Student: What is the target, and where does the binder sit?

Tutor: It is TsaB, a tRNA threonylcarbamoyladenosine biosynthesis protein from Halieaceae, possibly just one domain of it. The binder, a nanobody, sits where a helix runs into a loop. The structures and outcomes here all come from a model, so experiments could tell a different story.

Student: These are the sequences, numbered sequentially along each chain rather than by an antibody scheme.

Target: MTGILAIETATDACSVAVVVDGVCHTRHRVAPRQHSQLLFGMLDDLLPGGNLAEQGIEMIAYGCGPGSFTGLRIAASAVQGLAYSSKLPVVAVSTLAILAQTALRSGVVSGDALVLCTLDARINEVYSAVFKFENATAVLKDGPWACSPGELAPQGTESLFAVGSGCLFREQFSQSLQARIQSCDPEVLPAAQDIVPLALVKYWLGEVQTPRNVQPVYLRDEISWKKLADQGKRS

Starting nanobody: QVQLVESGGGLVQAGGSLRLSCAASGFTFSEKAMYWYRQAPGKEREWVAAIMPRSGKPEYADSVKGRFTISRDNAKNTVYLQMNSLKPEDTAVYYCYVPPGGEYWGQGTQVTVSA

The two are predicted to dock like this:
Amino acid sequence: MTGILAIETATDACSVAVVVDGVCHTRHRVAPRQHSQLLFGMLDDLLPGGNLAEQGIEMIAYGCGPGSFTGLRIAASAVQGLAYSSKLPVVAVSTLAILAQTALRSGVVSGDALVLCTLDARINEVYSAVFKFENATAVLKDGPWACSPGELAPQGTESLFAVGSGCLFREQFSQSLQARIQSCDPEVLPAAQDIVPLALVKYWLGEVQTPRNVQPVYLRDEISWKKLADQGKRS
Amino acid sequence: QVQLVESGGGLVQAGGSLRLSCAASGFTFSEKAMYWYRQAPGKEREWVAAIMPRSGKPEYADSVKGRFTISRDNAKNTVYLQMNSLKPEDTAVYYCYVPPGGEYWGQGTQVTVSA
Repeated sequence: MTGILAIETATDACSVAVVVDGVCHTRHRVAPRQHSQLLFGMLDDLLPGGNLAEQGIEMIAYGCGPGSFTGLRIAASAVQGLAYSSKLPVVAVSTLAILAQTALRSGVVSGDALVLCTLDARINEVYSAVFKFENATAVLKDGPWACSPGELAPQGTESLFAVGSGCLFREQFSQSLQARIQSCDPEVLPAAQDIVPLALVKYWLGEVQTPRNVQPVYLRDEISWKKLADQGKRS
Repeated sequence: QVQLVESGGGLVQAGGSLRLSCAASGFTFSEKAMYWYRQAPGKEREWVAAIMPRSGKPEYADSVKGRFTISRDNAKNTVYLQMNSLKPEDTAVYYCYVPPGGEYWGQGTQVTVSA
């Protein structure tokens, strides 16, 4: 199995996963505003010693957003430094896709579900997208969007299973969207281990970055959103 | 400047074999994963195979597993695709690809598999 270092800090969780010799080792802690303090301790615990490549790591993957500005800065800085020093490629994975993947692994949704992933974007807005699963791996079906909860209008009429902090705005969703929602779980947070299956697909397709090109979704600019929308597509 | 030059394509009967080569230059070949893609007429490019730079570990699309073998020779800066048990649906232009830092594709080599 391909060696992977995965980092997720875009929400309240600080999470690291290391896959080496087919075994996944994780550290995961919900600790708002403590990401920088916790992240490097987790890395030291899981990857003691020197060169990541010599330890069998072949890529560094991270949750690239959307999400917490401060959390994304912490992940980007760590990923750039580690990738530069180790000469490893970087794989950026949508935090919304990771959230869907965590919902599947944790049993909150089944593999035949359509999942509305939604995150509190502050100032009465949400970051959202709809995912389906193919071979137990999250695939973008609709979105992403950054909008008020009342403006959120995924295409279609199928039942949706909603997850993420944006669920706290459910009373503001349109009546038609609320009618589609079978369940709403605000407690699901993206976990770094759920980056692993998503990053493998991207790596084998050659969807990788250099350390210099690491740029998470910090703002709602057109370029950042286009990158998120394109993650479920080739090229 | 990055260059990728594919060769080895041609016309072959179903069940036959071909070996594609991609000569690479303009980058440190031993540090890059190398990829084969293909594009049939009227279809989008699809991934075929990849090979990691350090471990040499290959991966394949399900449609070619067991029939195609990707390999690399770092001394010659060349990646290969051995294609066995060819089928008419393998007919396509085959492209060598290297990420990141741009879209570096070869010009392609035509593979045609007759019934």

How do they meet?

Tutor: The binder's Y35, Y37 and W47 hydrogen-bond to the backbone of target Y203, L205 and W204, respectively. Its CDR2 lies against W204, and its CDR3 covers target G206 and V208 to T210.

Student: The first round mutates the binder's Y to P at position 35, in CDR1. What happens?

Tutor: The mutation is computed to be strongly unfavorable. Besides its hydrogen bond, Y35 rests against target W204, L205 and G206. Proline has neither the reach nor the hydroxyl, which may be why the model cannot place this variant reliably.

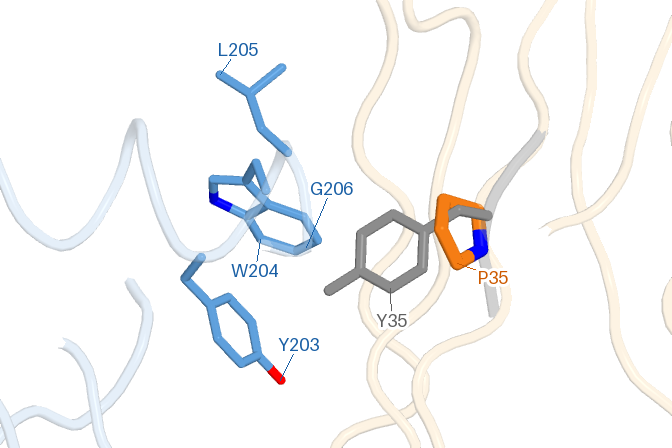
Y to P at position 35, overlaid on the earlier pose by target Y203 to G206, with the old side chain gray, the new orange and target residues blue. These views use one predicted model apiece and draw its polar contacts as dashes; some don't hold up in repeat predictions, and the text doesn't count them.

Student: What about P to A at position 58, in CDR2, with Y to F at position 97, in CDR3?

Tutor: This variant is far more likely to bind, by the model, and becomes the working design. Before and after, position 58 grazes target W204, and position 97 grazes L205 and G206, so the contacts don't explain the gain. Shedding a hydroxyl beside leucine or freeing the backbone could help, but neither mutation can be credited alone.

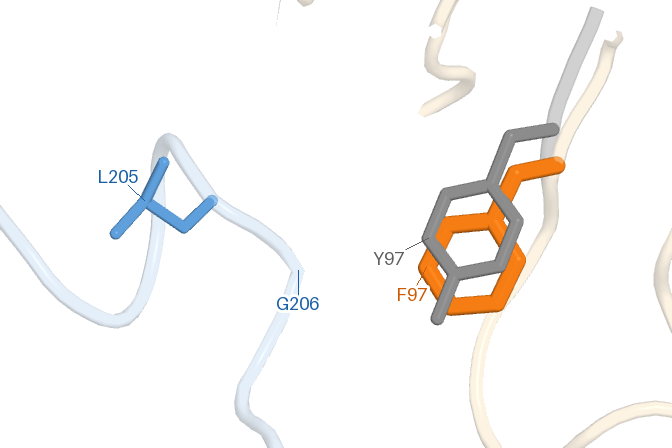
Y to F at position 97, beside target L205 and G206.

Student: And G to P at position 101, in CDR3?

Tutor: Binding becomes much less likely, by the model. G101 has no lasting contact with the target, yet with proline the predicted placement is uncertain. The loop may need a backbone shape that glycine allows.

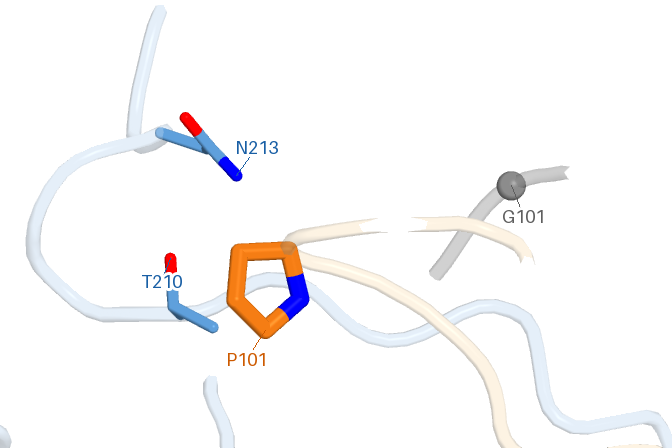
G to P at position 101, overlaid on the earlier pose near target T210 and N213.

Student: Next door, how does P to E at position 100 fare?

Tutor: It is computed to be favorable and joins the working design. The proline brushes target V208, whereas the glutamate brushes T210. Such faint contacts explain little, though a charged side chain may suit this edge of the interface.

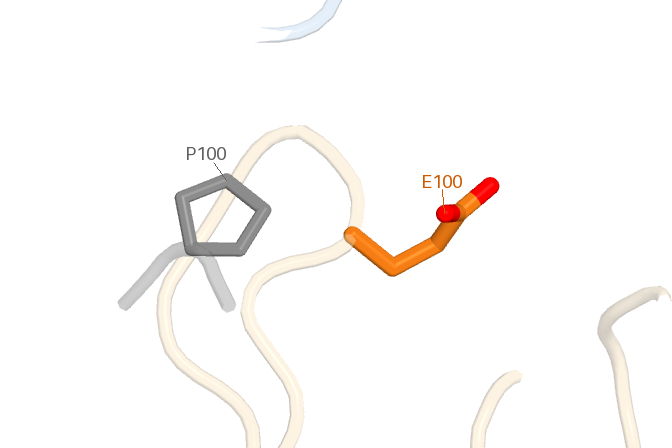
P to E at position 100, with the old binder overlaid on the new pose and no target residue near enough to draw.

Student: Suppose we take A to P at position 58 and F to Y at position 97, keeping E100.

Tutor: That reversal is computed to be very unfavorable. Position 58 still grazes target W204. F97 lightly meets target L205, G206 and R234, while tyrosine settles against G206. The A58 and F97 pair evidently still matters, though their shares remain unknown.

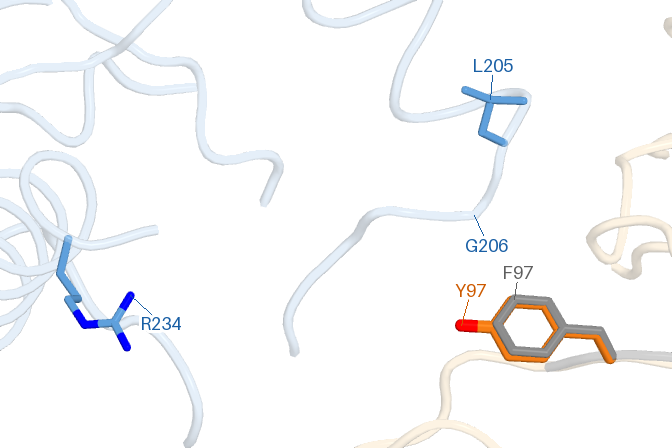
F to Y at position 97, near target L205, G206 and R234.

Student: What of M to L at position 52 with K to R at position 57, both in CDR2?

Tutor: By the model, that design is much less likely to bind. M52 lies against target T2, Y203 and W204, and leucine loses T2. K57 rests on W204, but arginine meets target M1 instead. The binder's A33 also loses target Y203. Thinner cover over the two aromatic rings is a plausible cause, with either mutation possibly responsible.

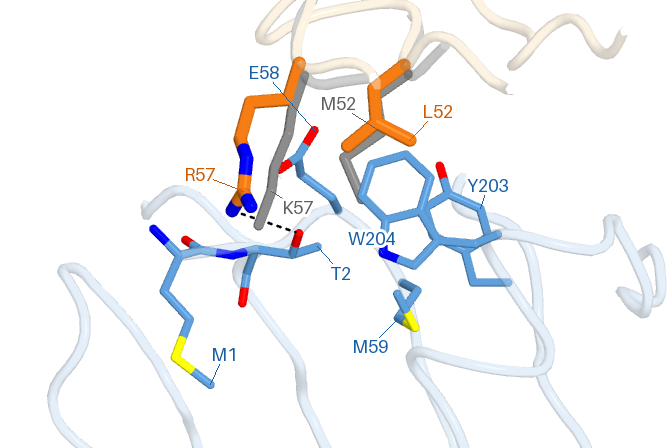
M to L at position 52 and K to R at position 57, around target M1, T2, Y203 and W204.

Student: And R to Y at position 54, in CDR2, with G to T at position 101?

Tutor: Together they are computed to be highly unfavorable. R54 skims target A53, E58, S86, K87 and L88, of which tyrosine keeps only E58. G101 now grazes target T210 and N213, and threonine only T210. Losing a positive charge near E58 or stiffening CDR3 could each contribute.

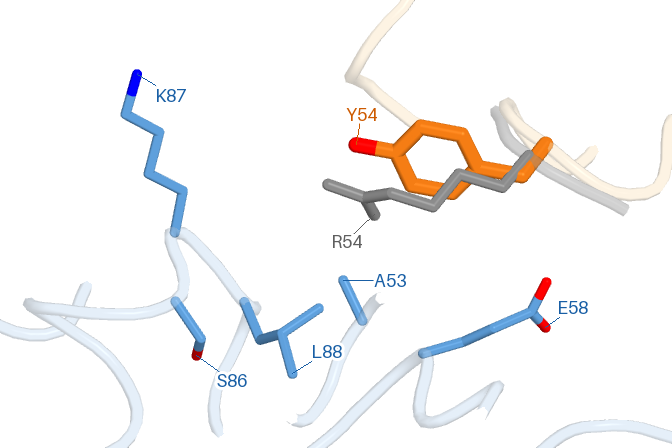
R to Y at position 54, near target A53, E58 and S86 to L88.

Student: How about F to I at position 97 with P to N at position 99, in CDR3?

Tutor: The pair is far less likely to bind, by the model, which finds no dependable arrangement. F97's light contacts and P99's fit against target G206 and V208 are both at stake. Isoleucine lacks the flat ring, and polar asparagine may suit valine poorly.

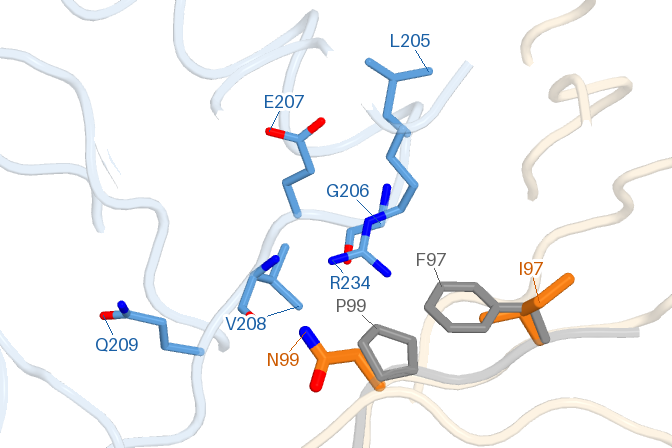
F to I at position 97 and P to N at position 99, overlaid on the earlier pose by target L205 to Q209 and R234.

Student: What does E to R at position 103, in CDR3, do?

Tutor: It is computed to be sharply unfavorable. E103 forms a salt bridge with target R234, whereas arginine merely brushes L205 and G206. Losing that attraction probably hurts, and like charges may add repulsion.

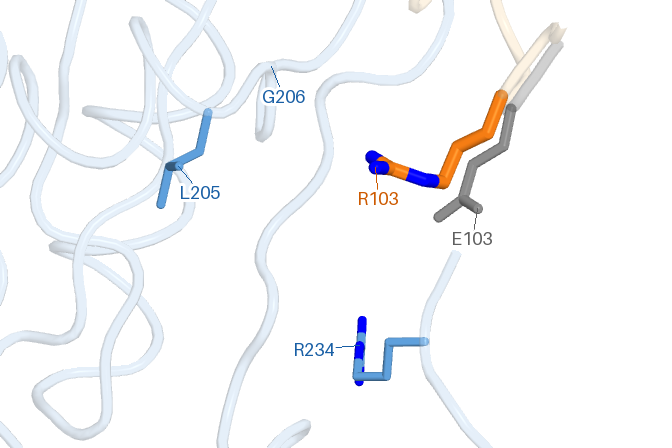
E to R at position 103, near target L205, G206 and R234.

Student: And Y to L at position 35 with P to Q at position 99?

Tutor: The model makes binding far less likely, and cannot say with confidence where the binder sits. Leucine cannot supply Y35's hydrogen bond to target Y203, and glutamine replaces the compact ring lying on G206 and V208. Either loss might suffice.

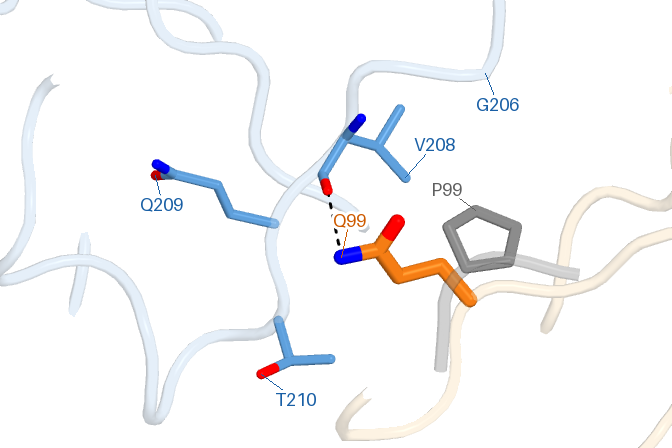
P to Q at position 99, by target G206 and V208 to T210.

Student: What about E to Q at position 103?

Tutor: This one is computed to be heavily unfavorable. The salt bridge to target R234 disappears, glutamine holds no persistent contact, and binder A33 loses target Y203. Since glutamine has nearly glutamate's shape, the negative charge itself seems to matter.

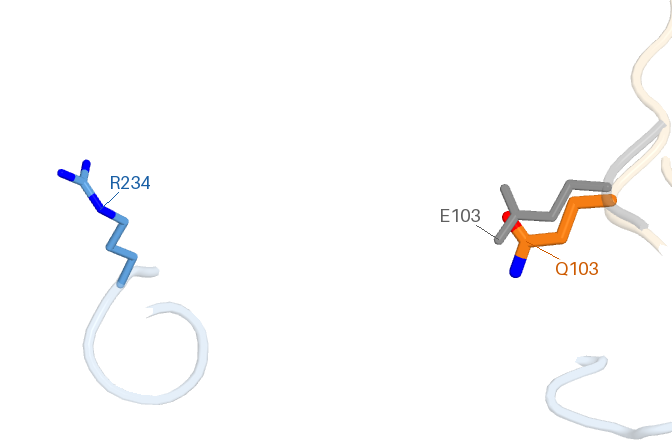
E to Q at position 103, beside target R234.

Student: Then M to P at position 52 with E to A at position 100?

Tutor: That variant is much less likely to bind, by the model, and its placement is unresolved. Proline lacks methionine's reach across target T2, Y203 and W204, while alanine replaces a glutamate that only skims T210. The contacts point toward position 52, but cannot separate the two.

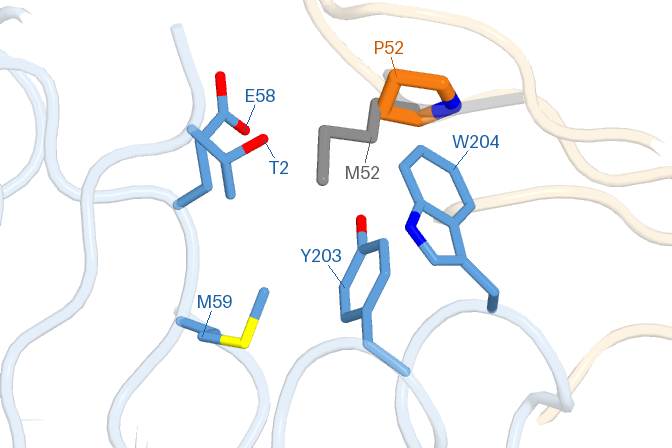
M to P at position 52, overlaid on the earlier pose among target T2, Y203 and W204.

Student: How does P to F at position 99 fare alone?

Tutor: It is computed to be unfavorable by a wide margin. Phenylalanine keeps target V208, loses G206 and reaches L88, P89, Q209 and T210. The binder shifts: its P53 and R54 gain target E58 and G56, but its M52 loses T2 and its K57 loses W204. The bulky ring seems to buy new contacts at the expense of the existing fit.

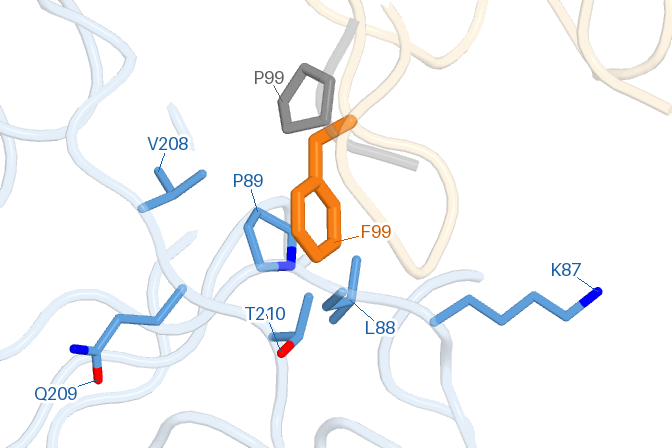
P to F at position 99, with the old binder overlaid on the new pose by target L88, P89 and V208 to T210.

Student: And P to V at position 53, in CDR2, with E to N at position 100?

Tutor: Binding is far less likely, by the model, with no trustworthy placement. P53 only grazes target Y203, and E100 only T210, so contacts hardly explain it. Altered loop shapes might.

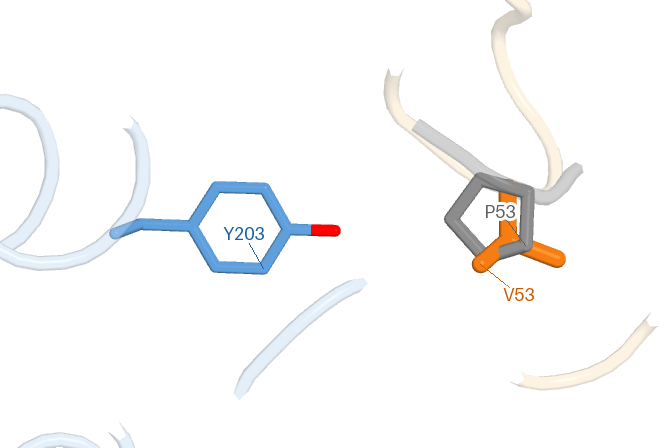
P to V at position 53, overlaid on the earlier pose near target Y203.

Student: What about R to K at position 54?

Tutor: The swap is computed to be unfavorable. Lysine keeps the charge and hydrogen-bonds to the backbone of target A53, replacing arginine's light contacts with A53, E58 and S86 to L88. Arginine's broader tip may suit this patch better.

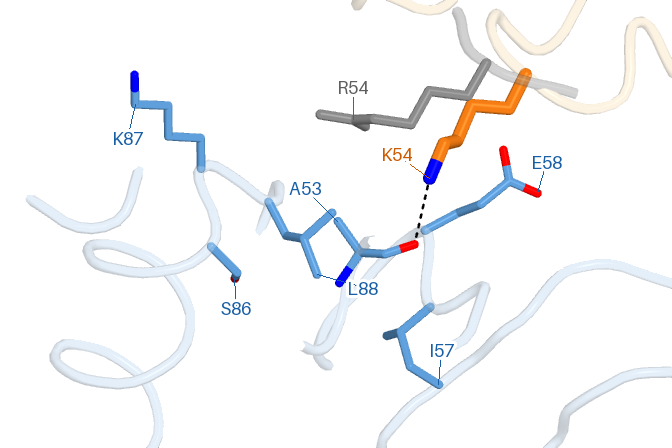
R to K at position 54, among target A53, E58 and S86 to L88.

Student: Which design comes out best overall?

Tutor: The working design from round four, carrying A58, F97 and E100. By the model, it is far more likely to bind than the start, and its interface is confidently predicted.

Its sequence: QVQLVESGGGLVQAGGSLRLSCAASGFTFSEKAMYWYRQAPGKEREWVAAIMPRSGKAEYADSVKGRFTISRDNAKNTVYLQMNSLKPEDTAVYYCFVPEGGEYWGQGTQVTVSA

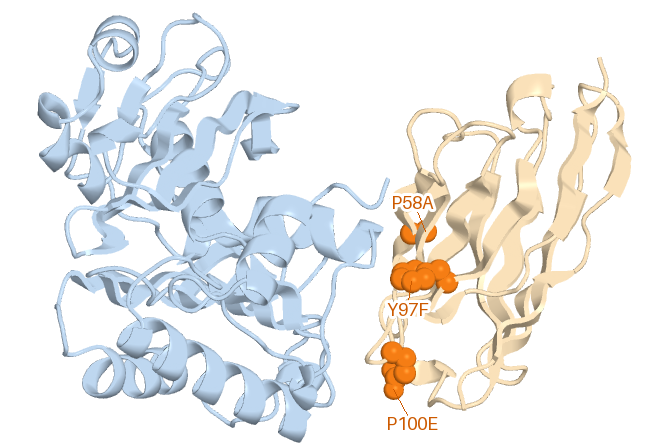
The whole final complex, with the target pale blue, the binder pale orange and side chains that differ from the start as orange spheres.

Student: So what does this target want from a binder?

Tutor: The predictions favor aromatic Y35, Y37 and W47 hydrogen-bonding to the backbone of target Y203 to L205. Around the target's Y203 and W204 rings they favor small A33 and A50 and the long side chains of M52, K57 and E59. They also favor compact P99 against target G206 and V208, and a negative charge at position 103 for target R234. At the edges, they prefer A58 with F97, plus E100 and R54.

They disfavor proline at positions 35 and 101, a bulky ring at 99, and a neutral or positive residue at 103. An added contact or hydrogen bond is no guarantee of better predicted binding.